User: How does a binder grip a surface where greasy side chains lie among acids, bases and exposed backbone? The target is a type II toxin-antitoxin system HicA family toxin from Methanosarcinales, and the design is an 85-residue minibinder.

Target: MRRKRTSFRSYKTREIESALVKKGFVEDRKRGHKHYIYYYNGKKMEISTIVSHGVKEYGRDLIMEMKRQLFLTRPQFDNLVQCPLTKEELREIYKKKGRLPTT

Starting binder: MPSSAELSREIRRLVRRLARRAGMPEREIRELLEYLKIRFSRSQLARELRRLRRVQAKMSSYSSEYGKQMVWGAVMAGKQEARAQ

Predicted complex (target, then binder):
């Protein structure tokens, strides 16, 4: 049986990217990097992150920076990537944080 | 006490230096700096400079690609914080 370390979990970049798209982010590919932008009701929100092409794995420092860009706590970020957090739950988190239009 | 203009200049200079050290090409550096062309309060600029100094202190421990991503992350965190106002 493998030992799990939820607070120190690293992720492959592809795991993160796949999770972001599943949860409502849209990839906007640029030269040298990718921009993942959250959409709500068909509109771009001021919630996004940048992923460089050459980074294969996210460790503690990169996770810390990405979760800050996304306005998430570390547990919320882990739940986003590891998939108990749904697209709808993420939307409610952002609404409660005042990041989405109330109407 | 540095002015907002002085802080902004220091931030842009530090971003360029860190990005170049990490091996980021000049076109990508220009794009990176575009994310700093928004209005920041003086306190936001001070926090951004502190964030970049932390990246600077760890830069030698990062691979080139990890370092590039840390610079991107610091700039994007500052942008997102400013937009939250």
């Amino acid at each position: 049986m493998r030992r799990k370390r939820t607070s120190f979990r690293s992720y492959k970049t592809r795991e993160i990217e796949s999770a972001l798209v599943k949860k409502g982010f849209v990839e906007d590919r640029k030269r040298g990097h990718k921009h993942y932008i959250y959409y709500y009701n068909g509109k771009k929100m001021e919630i996004s992150t940048i992923v460089s092409h050459g980074v294969k794995e996210y460790g503690r420092d990169l996770i810390m920076e990405m979760k800050r860009q996304l306005f998430l706590t570390r547990p919320q970020f882990d739940n986003l990537v590891q998939c108990p957090l749904t697209k709808e739950e993420l939307r409610e988190i952002y609404k409660k944080k005042g990041r989405l239009p109330t109407t | 006490m540095p002015s907002s203009a002085e802080l902004s200049r220091e931030i842009r200079r530090l971003v360029r230096r860190l990005a170049r050290r990490a091996g980021m090409p000049e076109r990508e550096i220009r794009e990176l700096l575009e994310y700093l062309k928004i209005r920041f309060s003086r306190s936001q600029l001070a926090r951004e400079l502190r964030r970049l100094r932390r990246v600077q202190a760890k830069m030698s421990s990062y691979s080139s690609e990890y370092g590039k991503q840390m610079v991107w992350g610091a700039v994007m965190a500052g942008k997102q914080e400013a937009r939250a106002q």

Model: It has to cover nonpolar patches without burying polar groups unpartnered. The structures here, and every verdict on binding, are computed rather than measured.

User: Do the binder swaps Glu28Gly, Gln69His and Arg83Gly make it better or worse?

Model: Much worse, by prediction. Binder Gln69 starts out hydrogen-bonding to target Ile50, Ser52 and Tyr58, while the other two residues only graze the target. The variant has no reliable pose. Glycines may loosen the helices, but no single swap can be blamed.

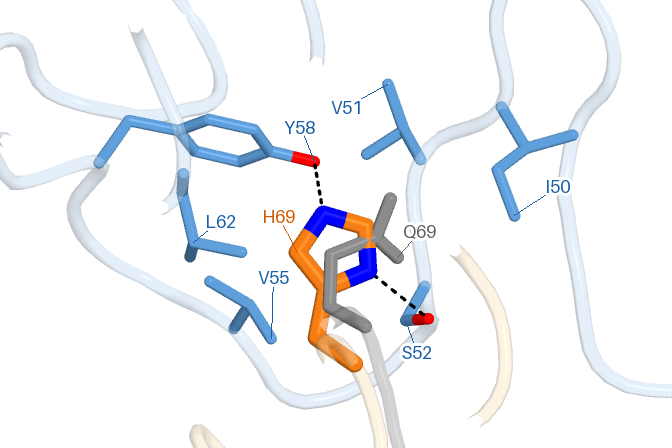
Gln69His near target Ile50, Ser52 and Tyr58, with the old side chain gray, the new one orange and target residues blue. Here and below, any dashes link polar atoms that lie close in one sampled model; the text follows the consensus of the predictions, so the two can differ.

User: Should Lys58Arg with Met70Asn bind worse than the start?

Model: Yes, it is predicted to be far worse. Binder Lys58 originally pairs with target Asp61, and binder Met70 rests against target Asp61, Leu62 and Glu65. The variant cannot be placed confidently; short, polar asparagine may cover that patch poorly.

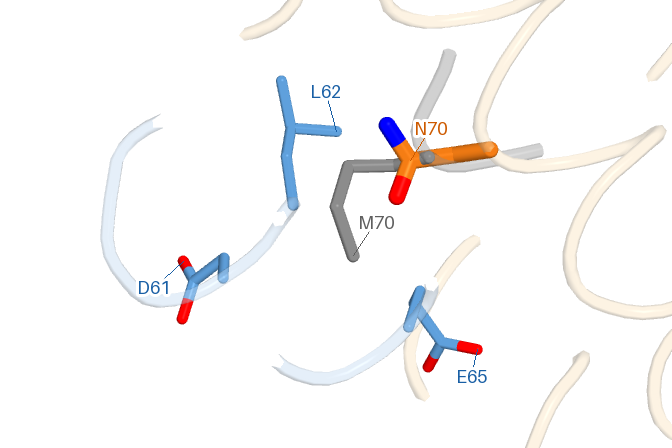
Met70Asn beside target Asp61, Leu62 and Glu65.

User: Are Tyr35Glu, Gly73Ala and Gln80Met worth keeping?

Model: Yes, predicted binding improves greatly, and this becomes the working design. Where glycine hardly reaches, binder Ala73 meets target Glu65 and makes a backbone hydrogen bond to target Gln69. Binder Met80 gives up glutamine's hydrogen bonds but stays against target Gln69 and Phe71, while position 35 loses a faint contact. Alanine plausibly fills a gap and steadies helix 4, though its effect is not isolated.

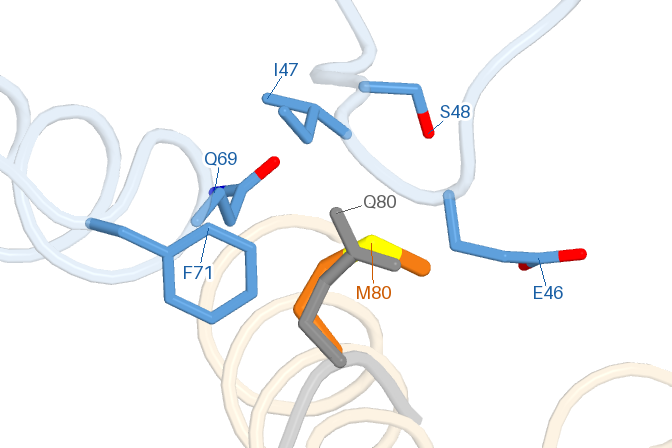
Gln80Met beside target Glu46, Gln69 and Phe71.

User: Arg54Met, Ala77Thr and Ala84Ser: gain, loss or wash?

Model: A large predicted loss. A like-charge approach to target Arg68 goes, but so does binder Ala84's contact with target Phe71. Binder Thr77 only brushes target Gln69, and its branched side chain may suit the helix less than alanine does.

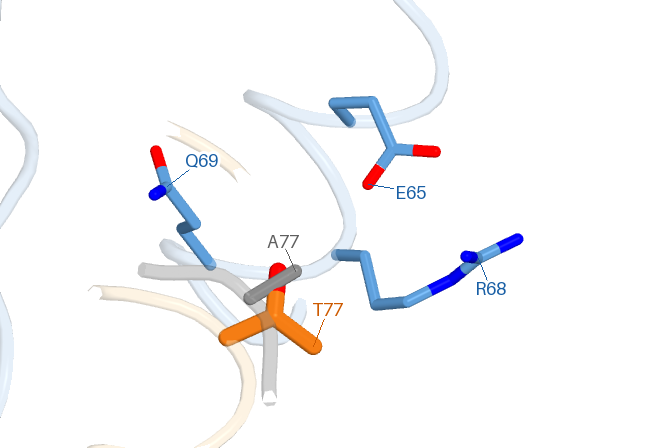
Ala77Thr near target Glu65, Arg68 and Gln69.

User: Describe the change in predicted affinity from Gln44Leu and Gln69Ala.

Model: Predicted affinity rises sharply, and both swaps join the working design. Binder Ala69 sheds glutamine's hydrogen bonds and touches only target Leu62; position 44 has no stable contact either way. Perhaps those bonds do not repay the cost of burying glutamine.

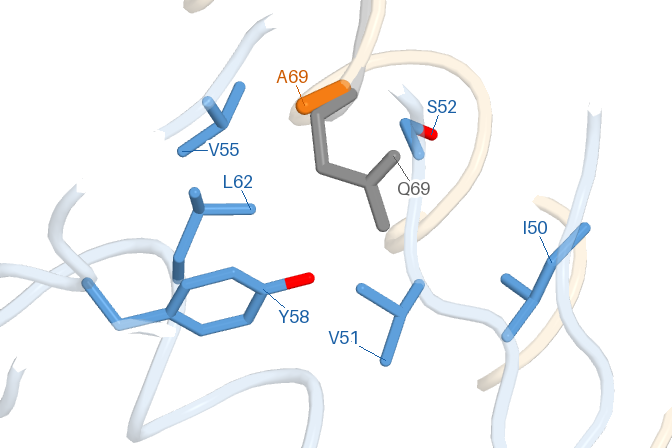
Gln69Ala among target Ser52, Tyr58 and Leu62.

User: Do Ala74Val and Met76Tyr make it a weaker binder?

Model: No, a stronger one in the prediction, so both carry forward. Binder Val74 settles against target Glu65, which alanine only skims. Binder Tyr76 keeps methionine's contacts with target Ile50 and Gln69, adds target His35 and Thr49, and hydrogen-bonds to target Ser48. Fuller coverage may explain the gain.

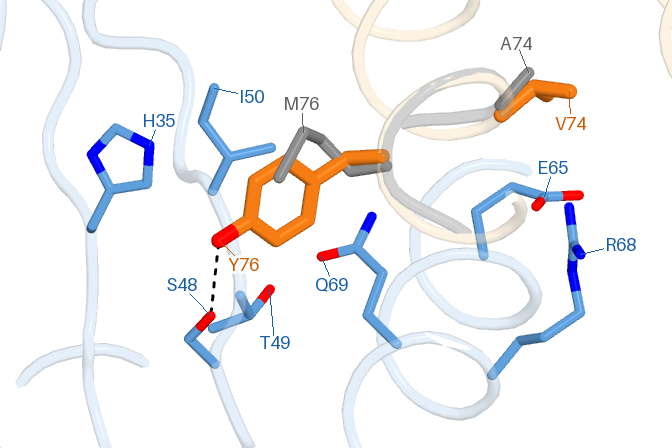
Met76Tyr and Ala74Val with target His35, Ser48, Ile50 and Glu65.

User: Is the binder better or worse with Ala69Asp, Met70Tyr and Ala77Trp?

Model: Far worse, as modelled, with no dependable pose. Binder Ala69 and Met70 normally lie against target Leu62, and binder Ala77 against target Arg68. A charge beside leucine, or large rings in tight spaces, could be responsible.

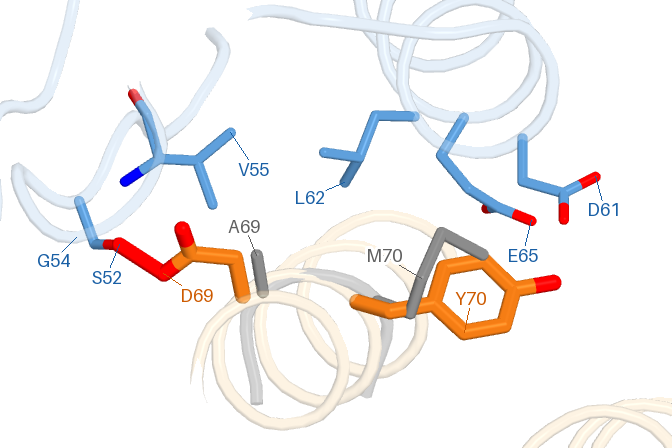
Ala69Asp and Met70Tyr near target Val55, Asp61 and Leu62.

User: Should Ala73Arg, Tyr76Gln and Met80Gln bind worse than the working design?

Model: Yes, much worse binding is expected. This round replaces residues covering target Glu65, Ile50 and Phe71, and no trustworthy pose emerges. Arginine may not fit where alanine sits.

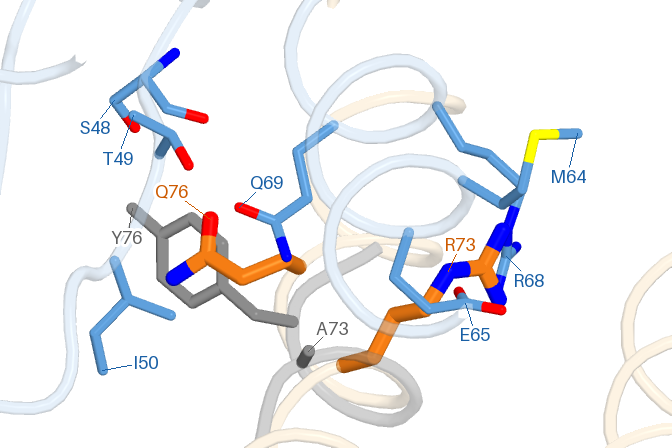
Tyr76Gln and Ala73Arg, laid onto the earlier pose, near target Ile50, Glu65 and Gln69.

User: Would Glu48Val, Lys79Tyr and Met80Gln be worth adopting?

Model: Not especially; predicted binding barely changes, so the working design stands. Binder position 48 loses its salt bridge to target Arg68, and position 79 stays out of steady contact. Binder Gln80 leaves target Ile47 but still meets target Phe71 and adds hydrogen bonds to the target backbone, so methionine seems optional.

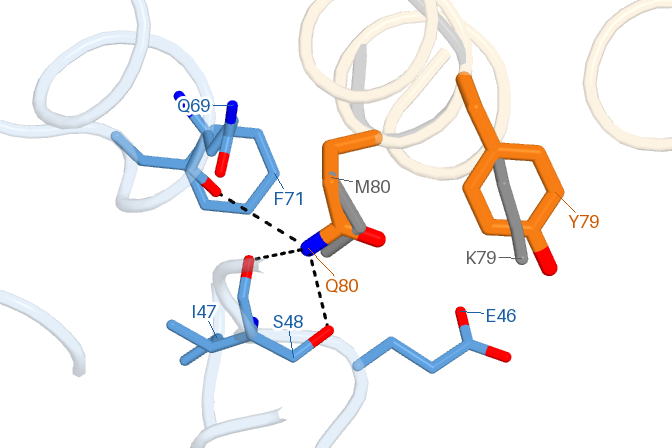
Met80Gln and Lys79Tyr with target Ile47, Ser48, Gln69 and Phe71.

User: Quick check on Lys58Asn with Val74Glu: gain, loss or wash?

Model: A large computed loss. The salt bridge to target Asp61 disappears. Binder Glu74 pairs with target Arg68 but puts an acid beside target Glu65, where valine packs, and that repulsion may outweigh the new pairing.

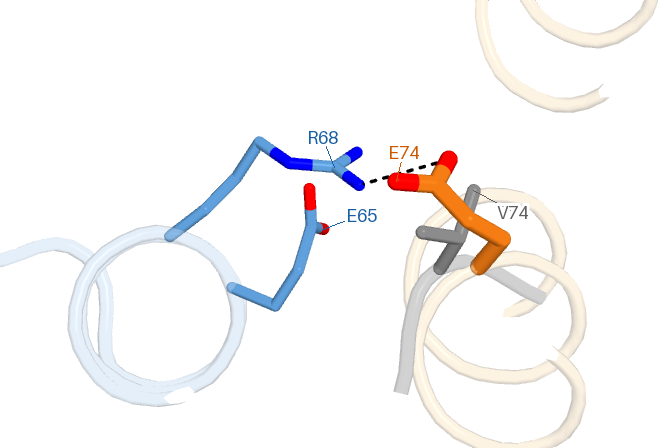
Val74Glu beside target Glu65 and Arg68.

User: How does predicted affinity respond to Glu48Met and Tyr76Met?

Model: Predicted affinity holds steady, and neither is kept. Binder Glu48's salt bridge and Tyr76's hydrogen bond go, but methionine at 76 still covers target Ile50 and Gln69. This hints that Ala74Val matters more in the earlier gain.

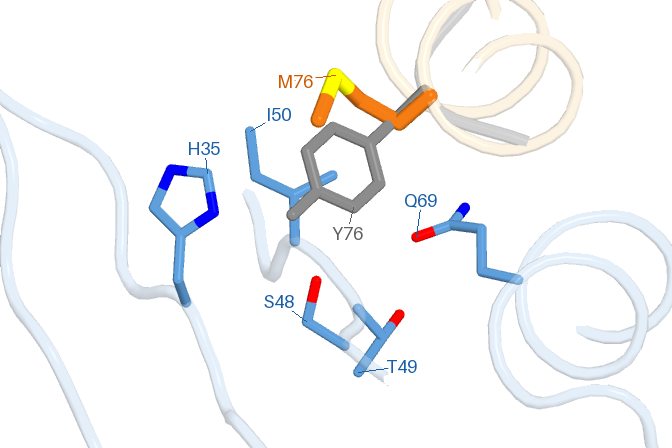
Tyr76Met near target Ser48, Ile50 and Gln69.

User: Do Ala73Leu and Arg83Pro weaken the binder?

Model: Yes, it is predicted to be far weaker. Binder Leu73 keeps alanine's contacts and also reaches target Leu62 and Met66, which may mean crowding. Proline removes a salt bridge to target Glu46 and probably disturbs the helix end.

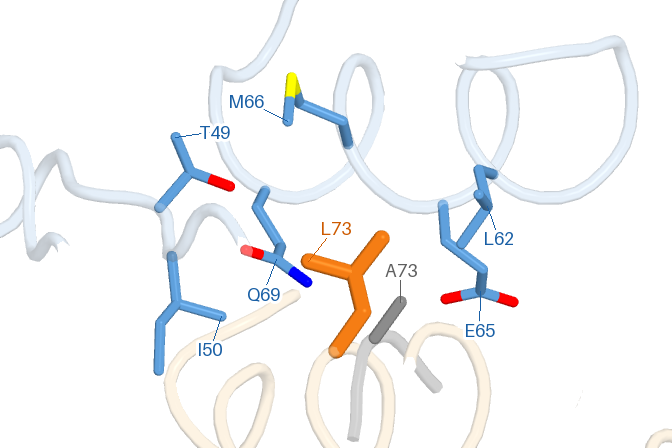
Ala73Leu among target Leu62, Glu65, Met66 and Gln69.

User: Do Ala69Gln and Gly78Asp give a better or a worse binder?

Model: A worse one, by prediction. Binder Gln69 regains its hydrogen bonds to target Ile50, Ser52 and Tyr58. Binder Asp78 pairs with target Arg68, which glycine only grazes, while binder Glu48 loses that pairing. The result fits a preference for alanine at 69 without proving it.

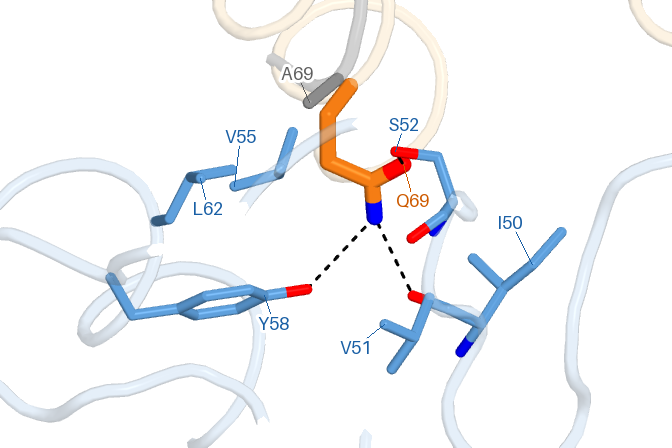
Ala69Gln near target Ile50, Ser52 and Tyr58.

User: Should Arg51Gln, Lys58Trp and Ala73Lys fall below the working design?

Model: Yes, far below in predicted binding. The original residues meet target Arg68, Asp61 and Glu65, respectively; the replacements cannot be placed reliably. Again, a long side chain at binder position 73 is a suspect.

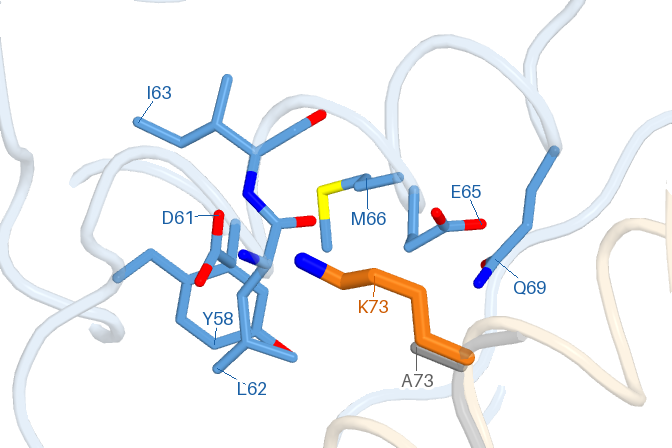
Ala73Lys, laid onto the earlier pose, near target Leu62, Glu65 and Met66.

User: Are Glu28Tyr, Glu31Trp and Lys58Arg worth keeping?

Model: No, modelled binding declines steeply, leaving no convincing pose. Binder Glu28 normally brushes target His33, and binder Glu31 forms a salt bridge with target Arg31 that tryptophan cannot make. Lys58Arg appears in another losing round, though again with other swaps.

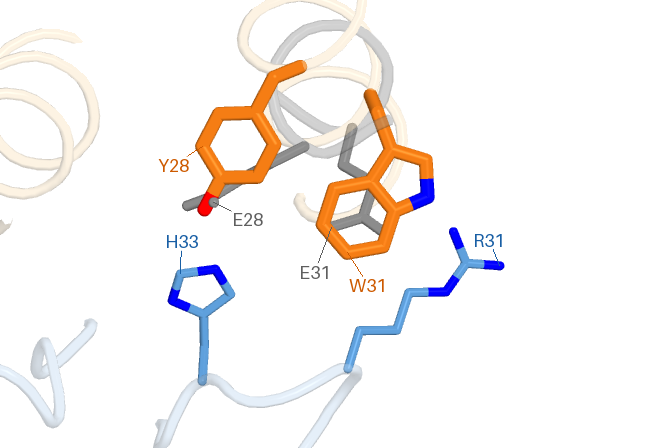
Glu31Trp and Glu28Tyr, laid onto the earlier pose, beside target Arg31 and His33.

User: Tyr66Trp plus Val74Arg: gain, loss or wash?

Model: A heavy predicted loss. Binder Trp66 stays on target Leu62 but loses tyrosine's contact with target Val55 and its hydrogen bond to the backbone of target Gly59. Binder Arg74 pairs with target Glu65 yet approaches target Arg68. Either charge at 74 thus meets a like charge, which may favor neutral valine.

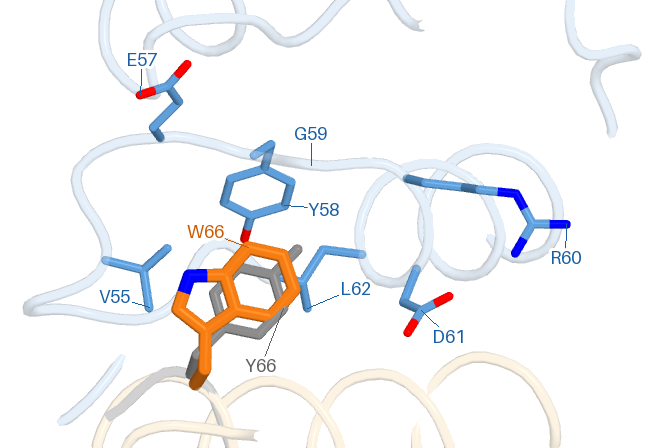
Tyr66Trp near target Val55, Gly59 and Leu62.

User: Describe the effect of Arg42Gln and Glu48Val on predicted affinity.

Model: Predicted affinity stays about level, and the working design is unchanged. Binder position 42 has no lasting contact either way, and binder Glu48's bridge to target Arg68 again looks dispensable.

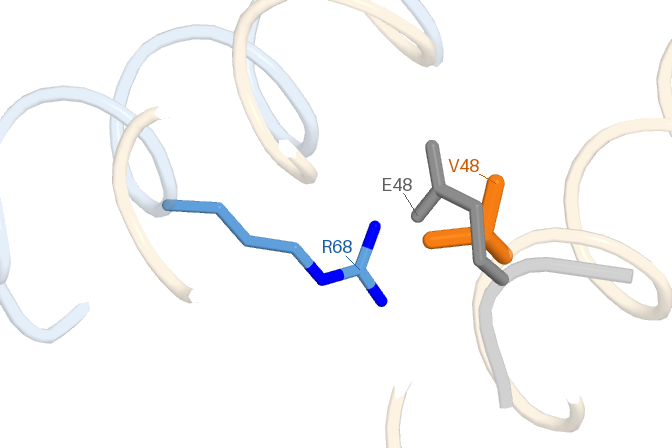
Glu48Val beside target Arg68.

User: Do Ala77Asp and Glu81Asp make a weaker binder?

Model: Yes, much weaker in the prediction. Both positions lose contact with target Arg68, and the binder shifts its pose. Aspartate is short and a poor helix former, which may explain why the nearby positive charge does not help.

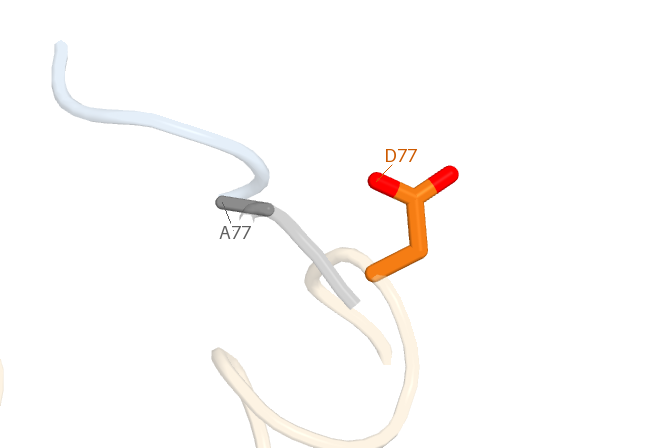
Ala77Asp, with the old binder laid onto the new pose.

User: Is it better or worse with Lys58Leu and Glu81Asn?

Model: Neither; predicted binding stays comparable, and the swaps are not adopted. Salt bridges to target Asp61 and Arg68 go. Possibly in compensation, binder Asn81 hydrogen-bonds to the backbone of target Arg68, and binder Arg51 pairs with target Glu65.

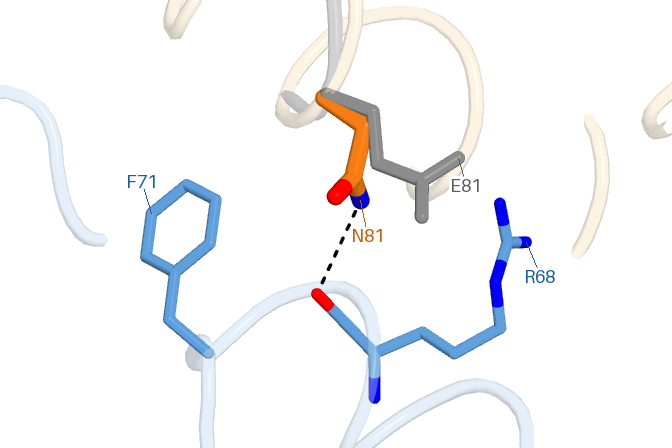
Glu81Asn near target Arg68 and Phe71.

User: Which design is best overall, and what does this target want?

Model: The best carries Tyr35Glu, Gln44Leu, Gln69Ala, Gly73Ala, Ala74Val, Met76Tyr and Gln80Met. It has a confidently modelled interface and is predicted to bind far better than the start.

Final binder: MPSSAELSREIRRLVRRLARRAGMPEREIRELLEELKIRFSRSLLARELRRLRRVQAKMSSYSSEYGKAMVWAVVYAGKMEARAQ

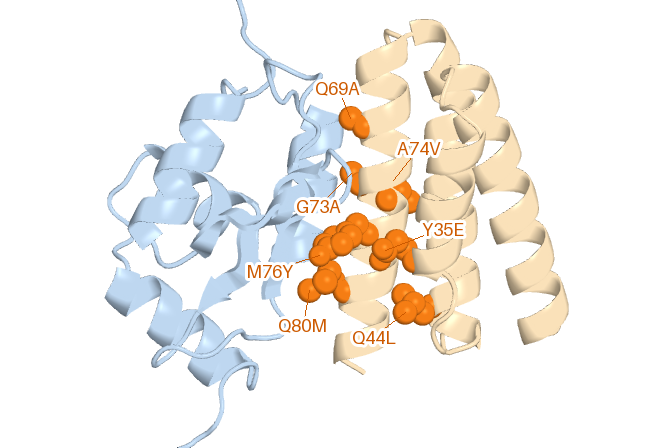
The final complex, with the target pale blue, the binder pale orange and side chains that differ from the start as orange spheres.

Binder helix 4 carries most of the interface. Because the swaps come in groups, preferences at single positions are inferences. The predictions favor small alanines at binder positions 69, 73 and 77, facing target Leu62, Glu65 and Arg68, and neutral valine at 74 between opposite charges. Around them, binder Tyr66 and Met70 cover target Leu62, and binder Trp72, never varied, covers target His33 and Ile50. Tyrosine or methionine serves at binder position 76, and methionine or glutamine at 80.

The predictions disfavor bulk or charge at the alanine positions, either charge at 74, and helix-weakening residues along helix 4. The salt bridges from binder positions 48, 58 and 81 appear replaceable in some combinations, so a close fit seems to count for more than extra polar contacts.